The target was the ribonuclease VapC: MKQTDIKCLDSSVWLAYFLEESIEAKKIIEGDDIIVISTLSLFEIKKRILLMKKDPLPALQFAKQRSKILAPGQIITEKAAEISVENKLGAIDSLIYATAEFSKAELITGDNDFRGLQNVKIIA

The starting nanobody, numbered sequentially along its chain, was: QVQLVESGGGLVQAGGSLRLSCAASGSISSFPWMGWYRQAPGKQRELVAAILLGKDINYADSVKGRFTLSRDNAKNTVYLQMNSLKPEDTAVYYCNVNSGLGYWGQGTQVTVSS

Predicted complex (target, then binder):
Amino acid sequence: MKQTDIKCLDSSVWLAYFLEESIEAKKIIEGDDIIVISTLSLFEIKKRILLMKKDPLPALQFAKQRSKILAPGQIITEKAAEISVENKLGAIDSLIYATAEFSKAELITGDNDFRGLQNVKIIA
Amino acid sequence: QVQLVESGGGLVQAGGSLRLSCAASGSISSFPWMGWYRQAPGKQRELVAAILLGKDINYADSVKGRFTLSRDNAKNTVYLQMNSLKPEDTAVYYCNVNSGLGYWGQGTQVTVSS
Repeated sequence: MKQTDIKCLDSSVWLAYFLEESIEAKKIIEGDDIIVISTLSLFEIKKRILLMKKDPLPALQFAKQRSKILAPGQIITEKAAEISVENKLGAIDSLIYATAEFSKAELITGDNDFRGLQNVKIIA
Repeated sequence: QVQLVESGGGLVQAGGSLRLSCAASGSISSFPWMGWYRQAPGKQRELVAAILLGKDINYADSVKGRFTLSRDNAKNTVYLQMNSLKPEDTAVYYCNVNSGLGYWGQGTQVTVSS
């Protein structure tokens, strides 16, 4: 009867979780929602952890094991271009938003660049 | 701060078994991530087995059916039971716990002779 919500989490939320900086990220990640992650967010997570001079392997495996992984194909990529123009959103953010839209997921993000877009929850 | 001590490594002949232990200085029941990794000479560290949120266990394809990950919350210890060992399993085995940027142990050597 009860349906689990689908959430798309970007790298800002994942990094806040791994750094233990967000109670809300913790509630979502450790809860029962279906989580979607873009391969672009995996790129950003790995890059950020490498810049911190740490081993990214456990965090990447955690995020992948917890999530359904999507790479942008033709449909997502072409829709992201429209989203980018309509909302003056950068390429990576547009692809991530399009991934969330394709998955019928609420986008969870700590990035204020997504303000005003439908089905976005910005967390502190 | 959590301290980890891996143990149980050693020299074993192919086809043999070993049980690795990772003892934590604090309670492991609340850790969202507990995993075993290994690094062979000249290779990158790779996942062997991990448990997510106390229930979702993932094994590397190369060890499925041979290795079993388990935990004992009363002893704050994570185990890796390794059966049907092959020379290719020779590596230093590392434990990692917590939320993915967590804590690493010092490693325990496993050597499988042919």

Every structure and every effect on binding described here was computed rather than measured.

In the first round, the predicted outcome of S99R was essentially no change in binding. Binder Ser99 in CDR3 had only grazed target Phe18 and Glu20. Arginine lay against both and hydrogen-bonded to the target's Tyr17 backbone, but its charge came near target Lys26, which may have cancelled the benefit. The starting design remained the parent.

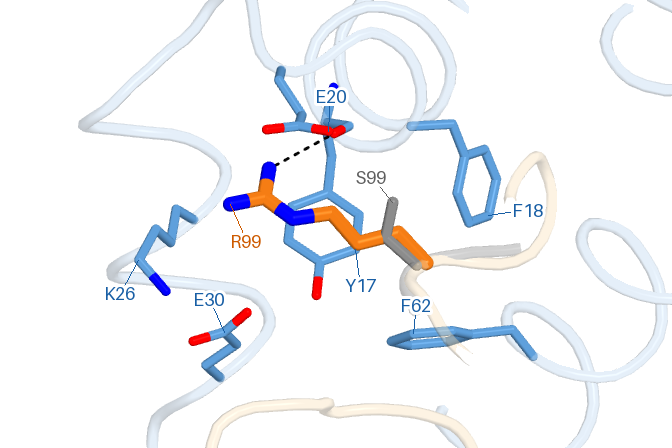
S99R is shown with the old side chain in gray, the new one in orange, and target residues including Tyr17, Phe18, Glu20 and Lys26 in blue. Dashes in these pictures mark polar contacts in a single prediction; the text goes by what most predictions agree on, which may be fewer bonds.

The modelled affinity of I57L+N96R+G100S came out far behind the parent's. Binder Asn96 had rested on target Pro58, while binder Ile57 and Gly100 made only glancing contact. The variant could not be placed reliably, so no new contacts were available to explain the loss.

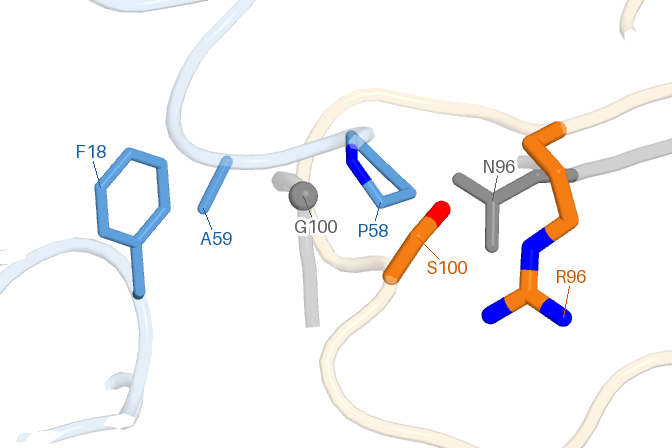
G100S and N96R are shown near target Phe18, Pro58 and Ala59.

S99E weakened predicted binding. Glutamate reached further than serine, contacting target Tyr17, Phe18 and Phe62, but put a negative charge beside target Glu20. Since arginine had been tolerated here, repulsion seemed a likelier cause than size.

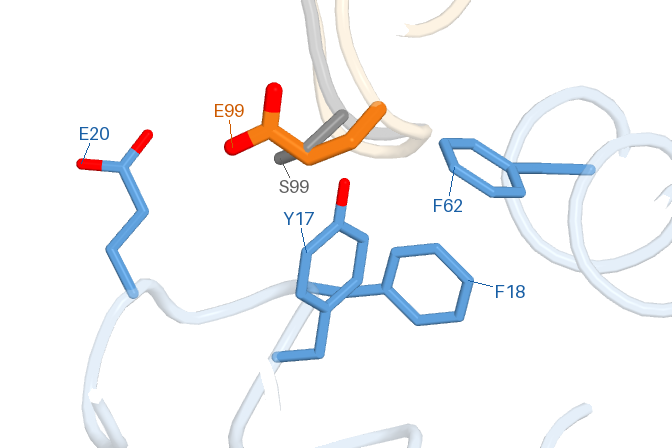
S99E is shown with target Tyr17, Phe18, Glu20 and Phe62.

L52R+N98E was flagged for a possible large loss of computed affinity. Binder Leu52 in CDR2 had nestled against target Phe62, Gln65 and Arg66, and binder Asn98 had brushed target Glu20. No dependable complex emerged, so repulsion of the new charges by Arg66 and Glu20 remained conjecture.

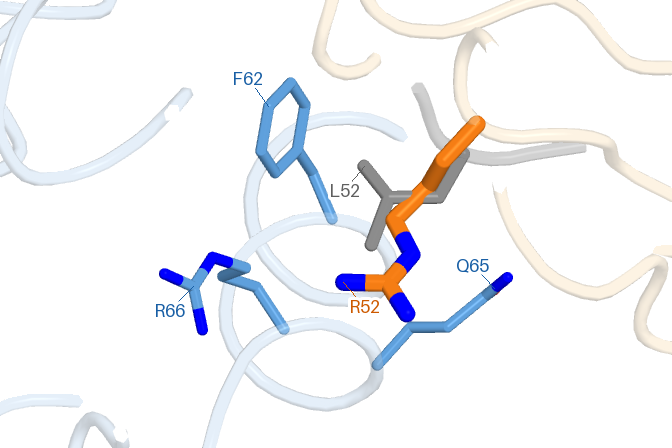
L52R, overlaid on the parent's pose, is shown with target Phe62, Gln65 and Arg66.

The W33Y variant was a keeper, predicted to bind far better. In CDR1, tyrosine preserved tryptophan's packing against target Gln61, Phe62 and Gln65 and added a hydrogen bond to Gln65. Binder Pro32 also reached target Glu30. A smaller ring with a hydroxyl apparently suited this helix face, which mixed aromatic and amide side chains. This variant became the parent.

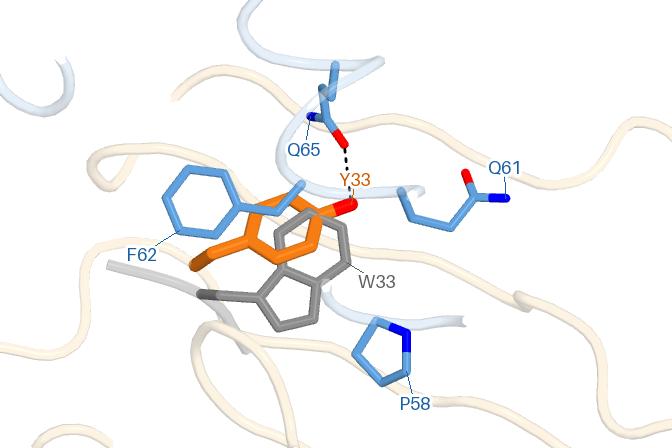
W33Y is shown against target Pro58, Gln61, Phe62 and Gln65.

For L53K+N98M, the predicted outcome was an improvement. Binder position 53 gave up its contact with target Glu30, while binder Met98 settled against target Phe18, Pro58, Ala59 and Phe62, a nonpolar patch that asparagine had hardly reached. Binder Tyr33 also gained a hydrogen bond to the target's Gln61 backbone. Filling the patch plausibly helped, though neither substitution was tested alone. Both were carried forward.

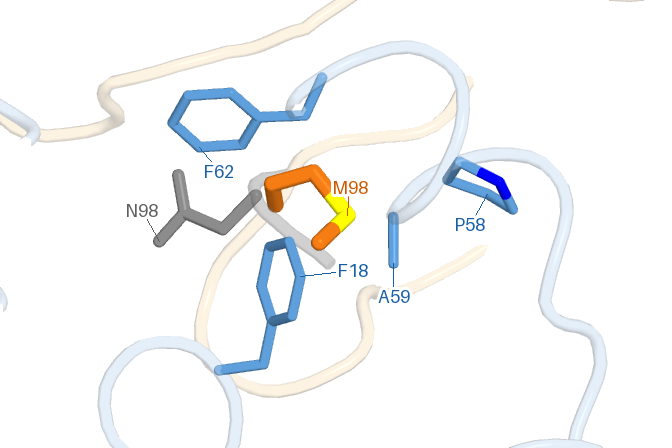
N98M is shown with target Phe18, Pro58, Ala59 and Phe62.

The computed affinity of L101S came out about even with the parent's. Binder Leu101 had covered target Phe18, Leu19, Ile49, Met52 and Lys54. Serine instead hydrogen-bonded to target Glu20, and binder Tyr33 lost its hydrogen bonds. The new polar contacts may have offset what was given up. The parent kept leucine.

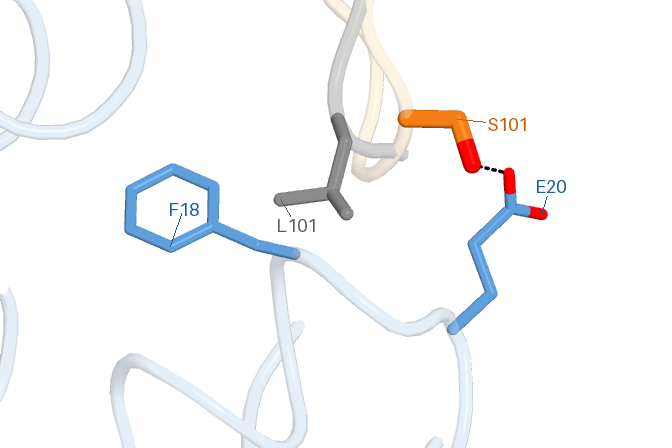
L101S is shown near target Phe18 and Glu20, with the old binder overlaid on the new pose.

Y33K+S99R+L101Y reduced predicted binding. Binder Tyr101 kept leucine's neighbors, but binder Lys33 lost hold of target Gln65 despite finding other hydrogen bonds. Binder Arg99 sat near the like charge of target Lys26, and the salt bridge from binder Arg45 to target Asp55 disappeared. Any of these changes could have contributed.

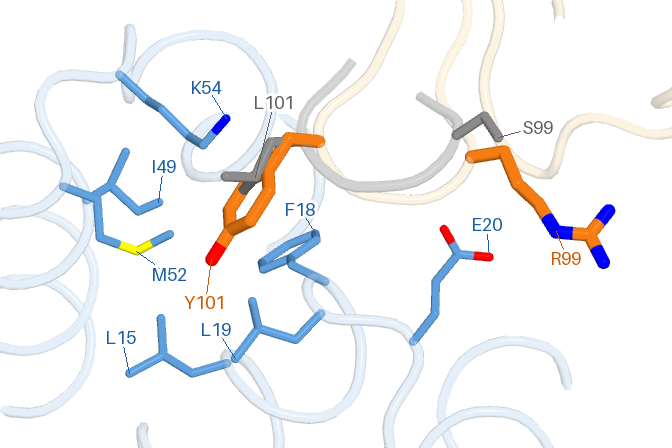
L101Y and S99R are shown with target residues including Phe18, Leu19, Glu20 and Ile49.

I51L+N96H+L101F was flagged for a possible gain in modelled affinity. Each new side chain kept its predecessor's partners: binder Leu51 skimmed target Gln65, His96 rested on target Pro58, and Phe101 covered target Phe18, Leu19, Ile49, Met52 and Lys54. The phenyl ring may have filled that largely hydrophobic patch better, but the contacts did not explain the gain. All three substitutions entered the parent.

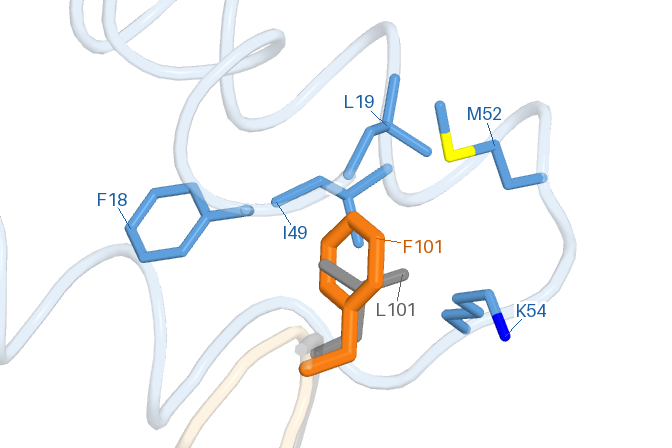
L101F is shown among target Phe18, Leu19, Ile49, Met52 and Lys54.

The G100L variant was dropped, with far worse binding predicted. Binder Gly100 had lightly touched target Phe18 and Glu20. Leucine reached target Leu19, but the binder lost its Arg45 salt bridge and the bond from Tyr33 to the target's Gln61 backbone. CDR3 may have needed glycine's small size or backbone freedom to seat the rest of the interface.

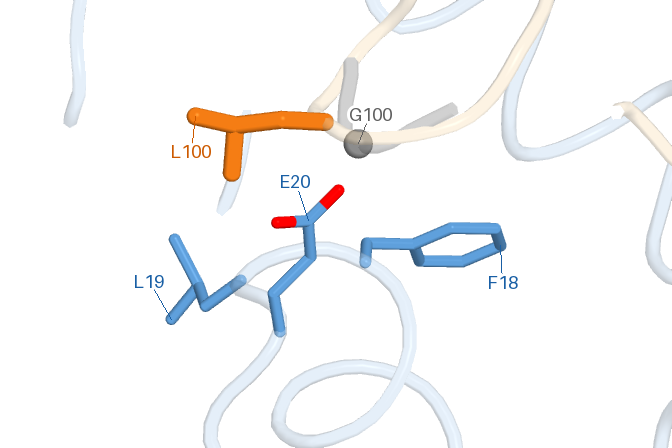
G100L is shown beside target Phe18, Leu19 and Glu20.

The computed outcome of Y33W+F101L was a large loss of binding. With these starting residues restored, binder Trp33 lacked tyrosine's hydrogen bonds and its contact with target Gln65, while binder Leu101 retained only target Ile49 and Lys54. Binder Lys55 also lost its salt bridge to target Asp32, suggesting that the disturbance spread into CDR2.

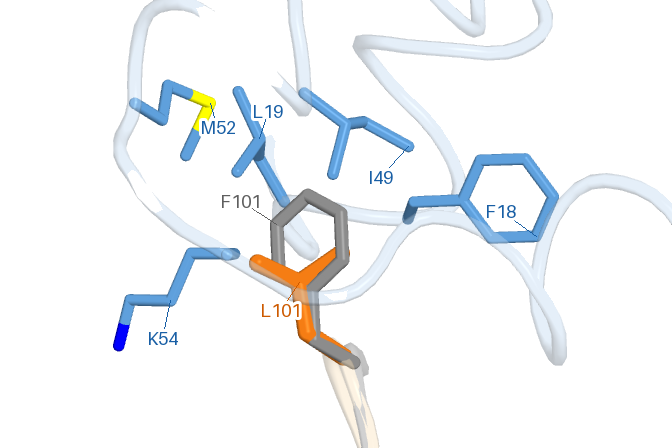
F101L is shown with target Phe18, Leu19, Ile49, Met52 and Lys54.

Set against the parent, Y33F+L52N fell far behind in expected affinity. Binder Phe33 still touched target Phe62 and Gln65 but had no hydroxyl for hydrogen bonding. Binder Asn52 kept none of leucine's steady contacts. The round removed polar bonds and nonpolar packing together, so their costs could not be separated.

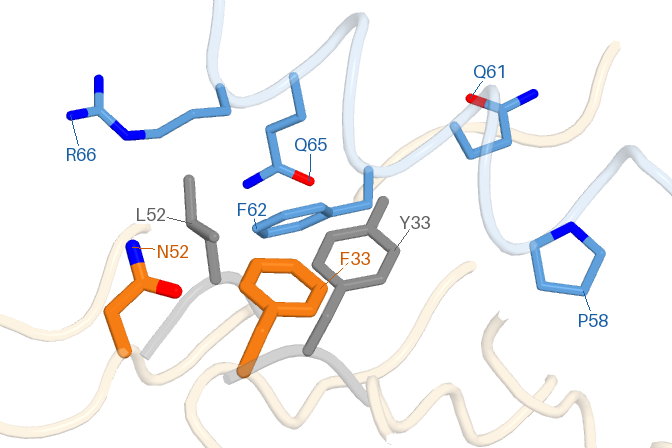
Y33F+L52N is shown with target residues including Gln61, Phe62, Gln65 and Arg66.

L51P+N58D sharply weakened modelled binding. Binder Asn58 had leaned on target Gln65 and binder Leu51 had grazed it, but neither replacement held a lasting contact, and the nanobody shifted on the target. Proline may have distorted the strand entering CDR2, or aspartate's charge may have been poorly accommodated.

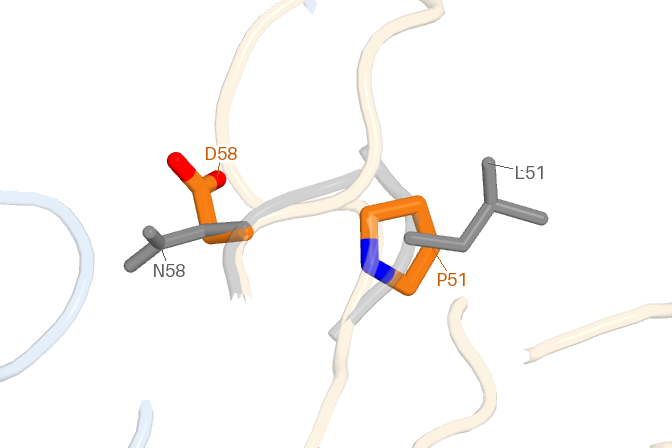
L51P+N58D is shown with the old binder overlaid on the new pose and no target residue near enough to draw.

L52F+F101Y drew a flag for a possible steep fall in predicted affinity. Binder Phe52 lost leucine's contact with target Gln65, and binder Tyr101 lost target Phe18 and Ile49. A salt bridge appeared between binder Lys53 and target Asp32, but the one from binder Arg45 broke. One or both larger side chains may have fitted poorly.

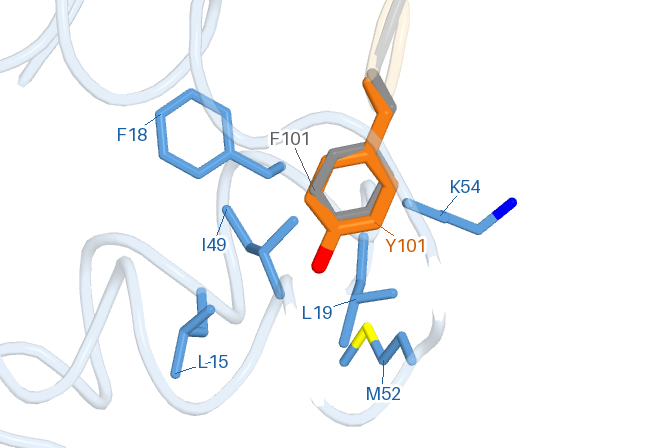
F101Y is shown with target residues including Phe18, Leu19, Ile49 and Met52.

The Y33S+F101Y variant was set aside, as it was expected to bind far worse. This time binder Tyr101 kept all of phenylalanine's neighbors, whereas binder Ser33 touched only target Phe62. Serine seemed too short to put its hydroxyl where tyrosine's had been, although a cost from F101Y could not be excluded.

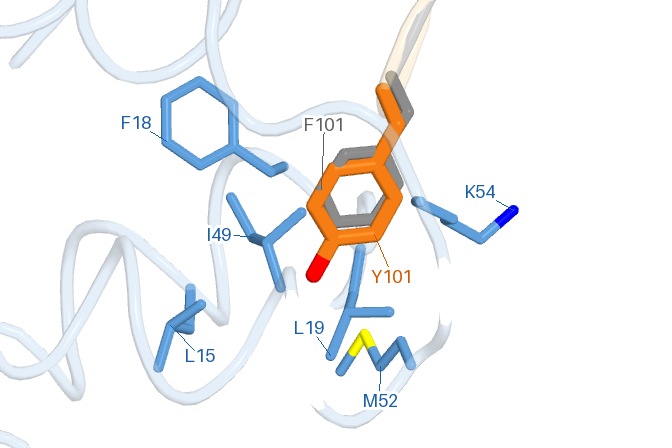
F101Y is shown near target Leu15, Phe18, Leu19, Ile49, Met52 and Lys54.

For P32A+Y33W+F101L, the predicted result was a large loss. Binder Ala32 gave up proline's contacts with target Glu30 and Phe62, and binder Trp33 again lacked tyrosine's hydrogen bonds. Binder Leu101 traded packing on target Phe18 for a backbone hydrogen bond, which apparently could not make up for these losses and the binder's broken Arg45 salt bridge.

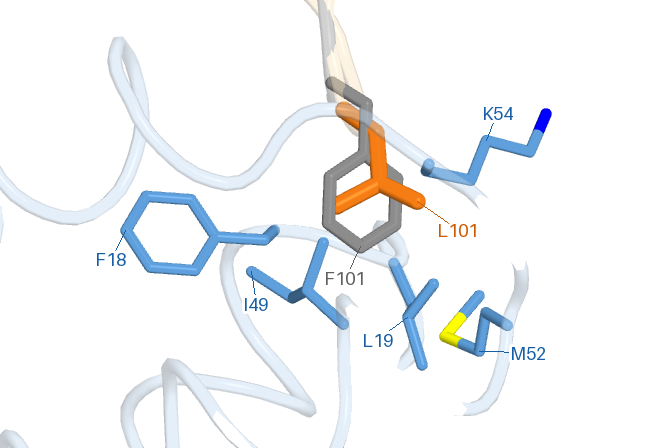
F101L is shown against target Phe18, Leu19, Ile49, Met52 and Lys54.

The modelled affinity of S99G+F101L came out behind the parent's. Binder position 99 stayed at the fringe of target Glu20, while binder Leu101 no longer reached target Phe18, Leu19 or Met52. The thinner packing argued for phenylalanine, though glycine could also have loosened the loop.

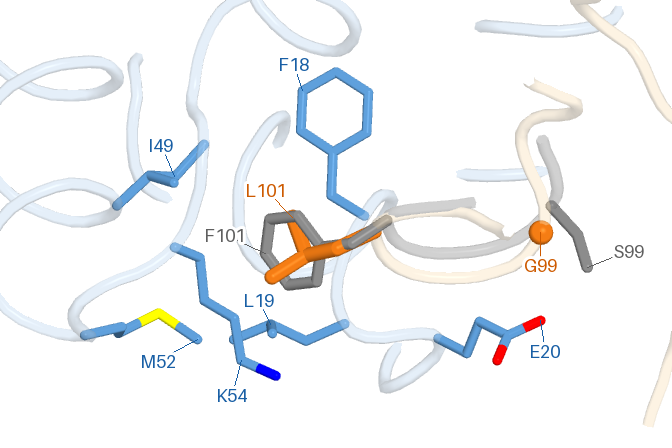
S99G+F101L is shown with target residues including Phe18, Leu19, Glu20 and Met52.

Y33P+L52T+G100R greatly weakened predicted binding. The nanobody shifted, with its Pro33 losing target Gln61 and Gln65 and its Thr52 keeping only target Phe62. Binder Arg100 formed hydrogen bonds with target Leu19 and Glu20, seemingly a poor exchange for the hold on the Gln65 helix.

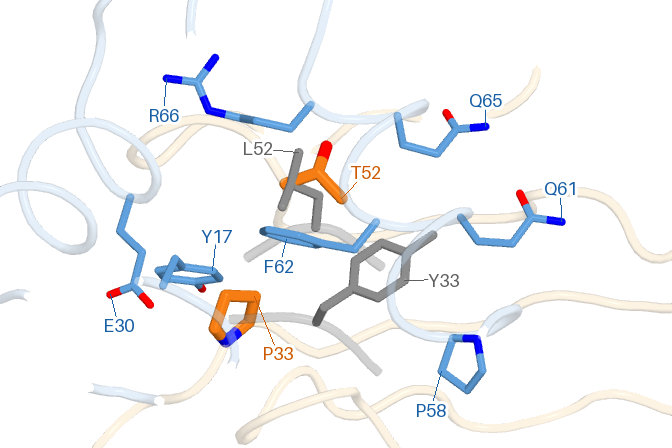
Y33P and L52T are shown with target residues including Glu30, Gln61, Phe62 and Gln65.

The best design overall was W33Y+I51L+L53K+N96H+N98M+L101F, with a confidently modelled interface and far better predicted binding than the start: QVQLVESGGGLVQAGGSLRLSCAASGSISSFPYMGWYRQAPGKQRELVAALLKGKDINYADSVKGRFTLSRDNAKNTVYLQMNSLKPEDTAVYYCHVMSGFGYWGQGTQVTVSS

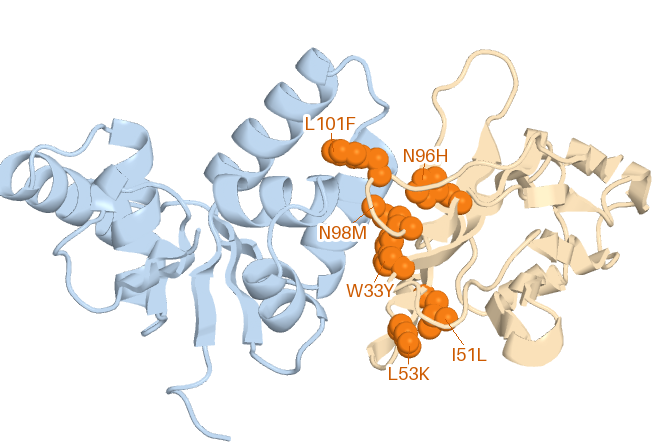
The final complex is shown with the target in pale blue, the binder in pale orange, and side chains that differ from the start as orange spheres.

The predictions favored a binder that gripped the target helix bearing Gln61, Phe62 and Gln65. The clearest preference was tyrosine at binder position 33, combining ring packing with hydrogen bonds, flanked by binder Pro32 and Leu52. In CDR3 they favored hydrophobic side chains, with Met98 between target Phe18, Pro58 and Phe62, and Phe101 on the patch around target Leu19, Ile49 and Met52. Neither was introduced alone, and serine had matched leucine at 101. Binder Tyr37, His96 and Trp104 surrounded target Pro58, while binder Arg45 and Lys55 supplied positive charges for target Asp55 and Asp32, respectively.

The predictions disfavored an acid at binder position 99 and a bulky replacement for Gly100. Every variant that replaced binder Tyr33, Leu52 or Phe101 also fared worse, though always alongside other substitutions. New contacts at the edge of the site generally brought no predicted benefit when the grip on that helix or the binder's Arg45 salt bridge was lost.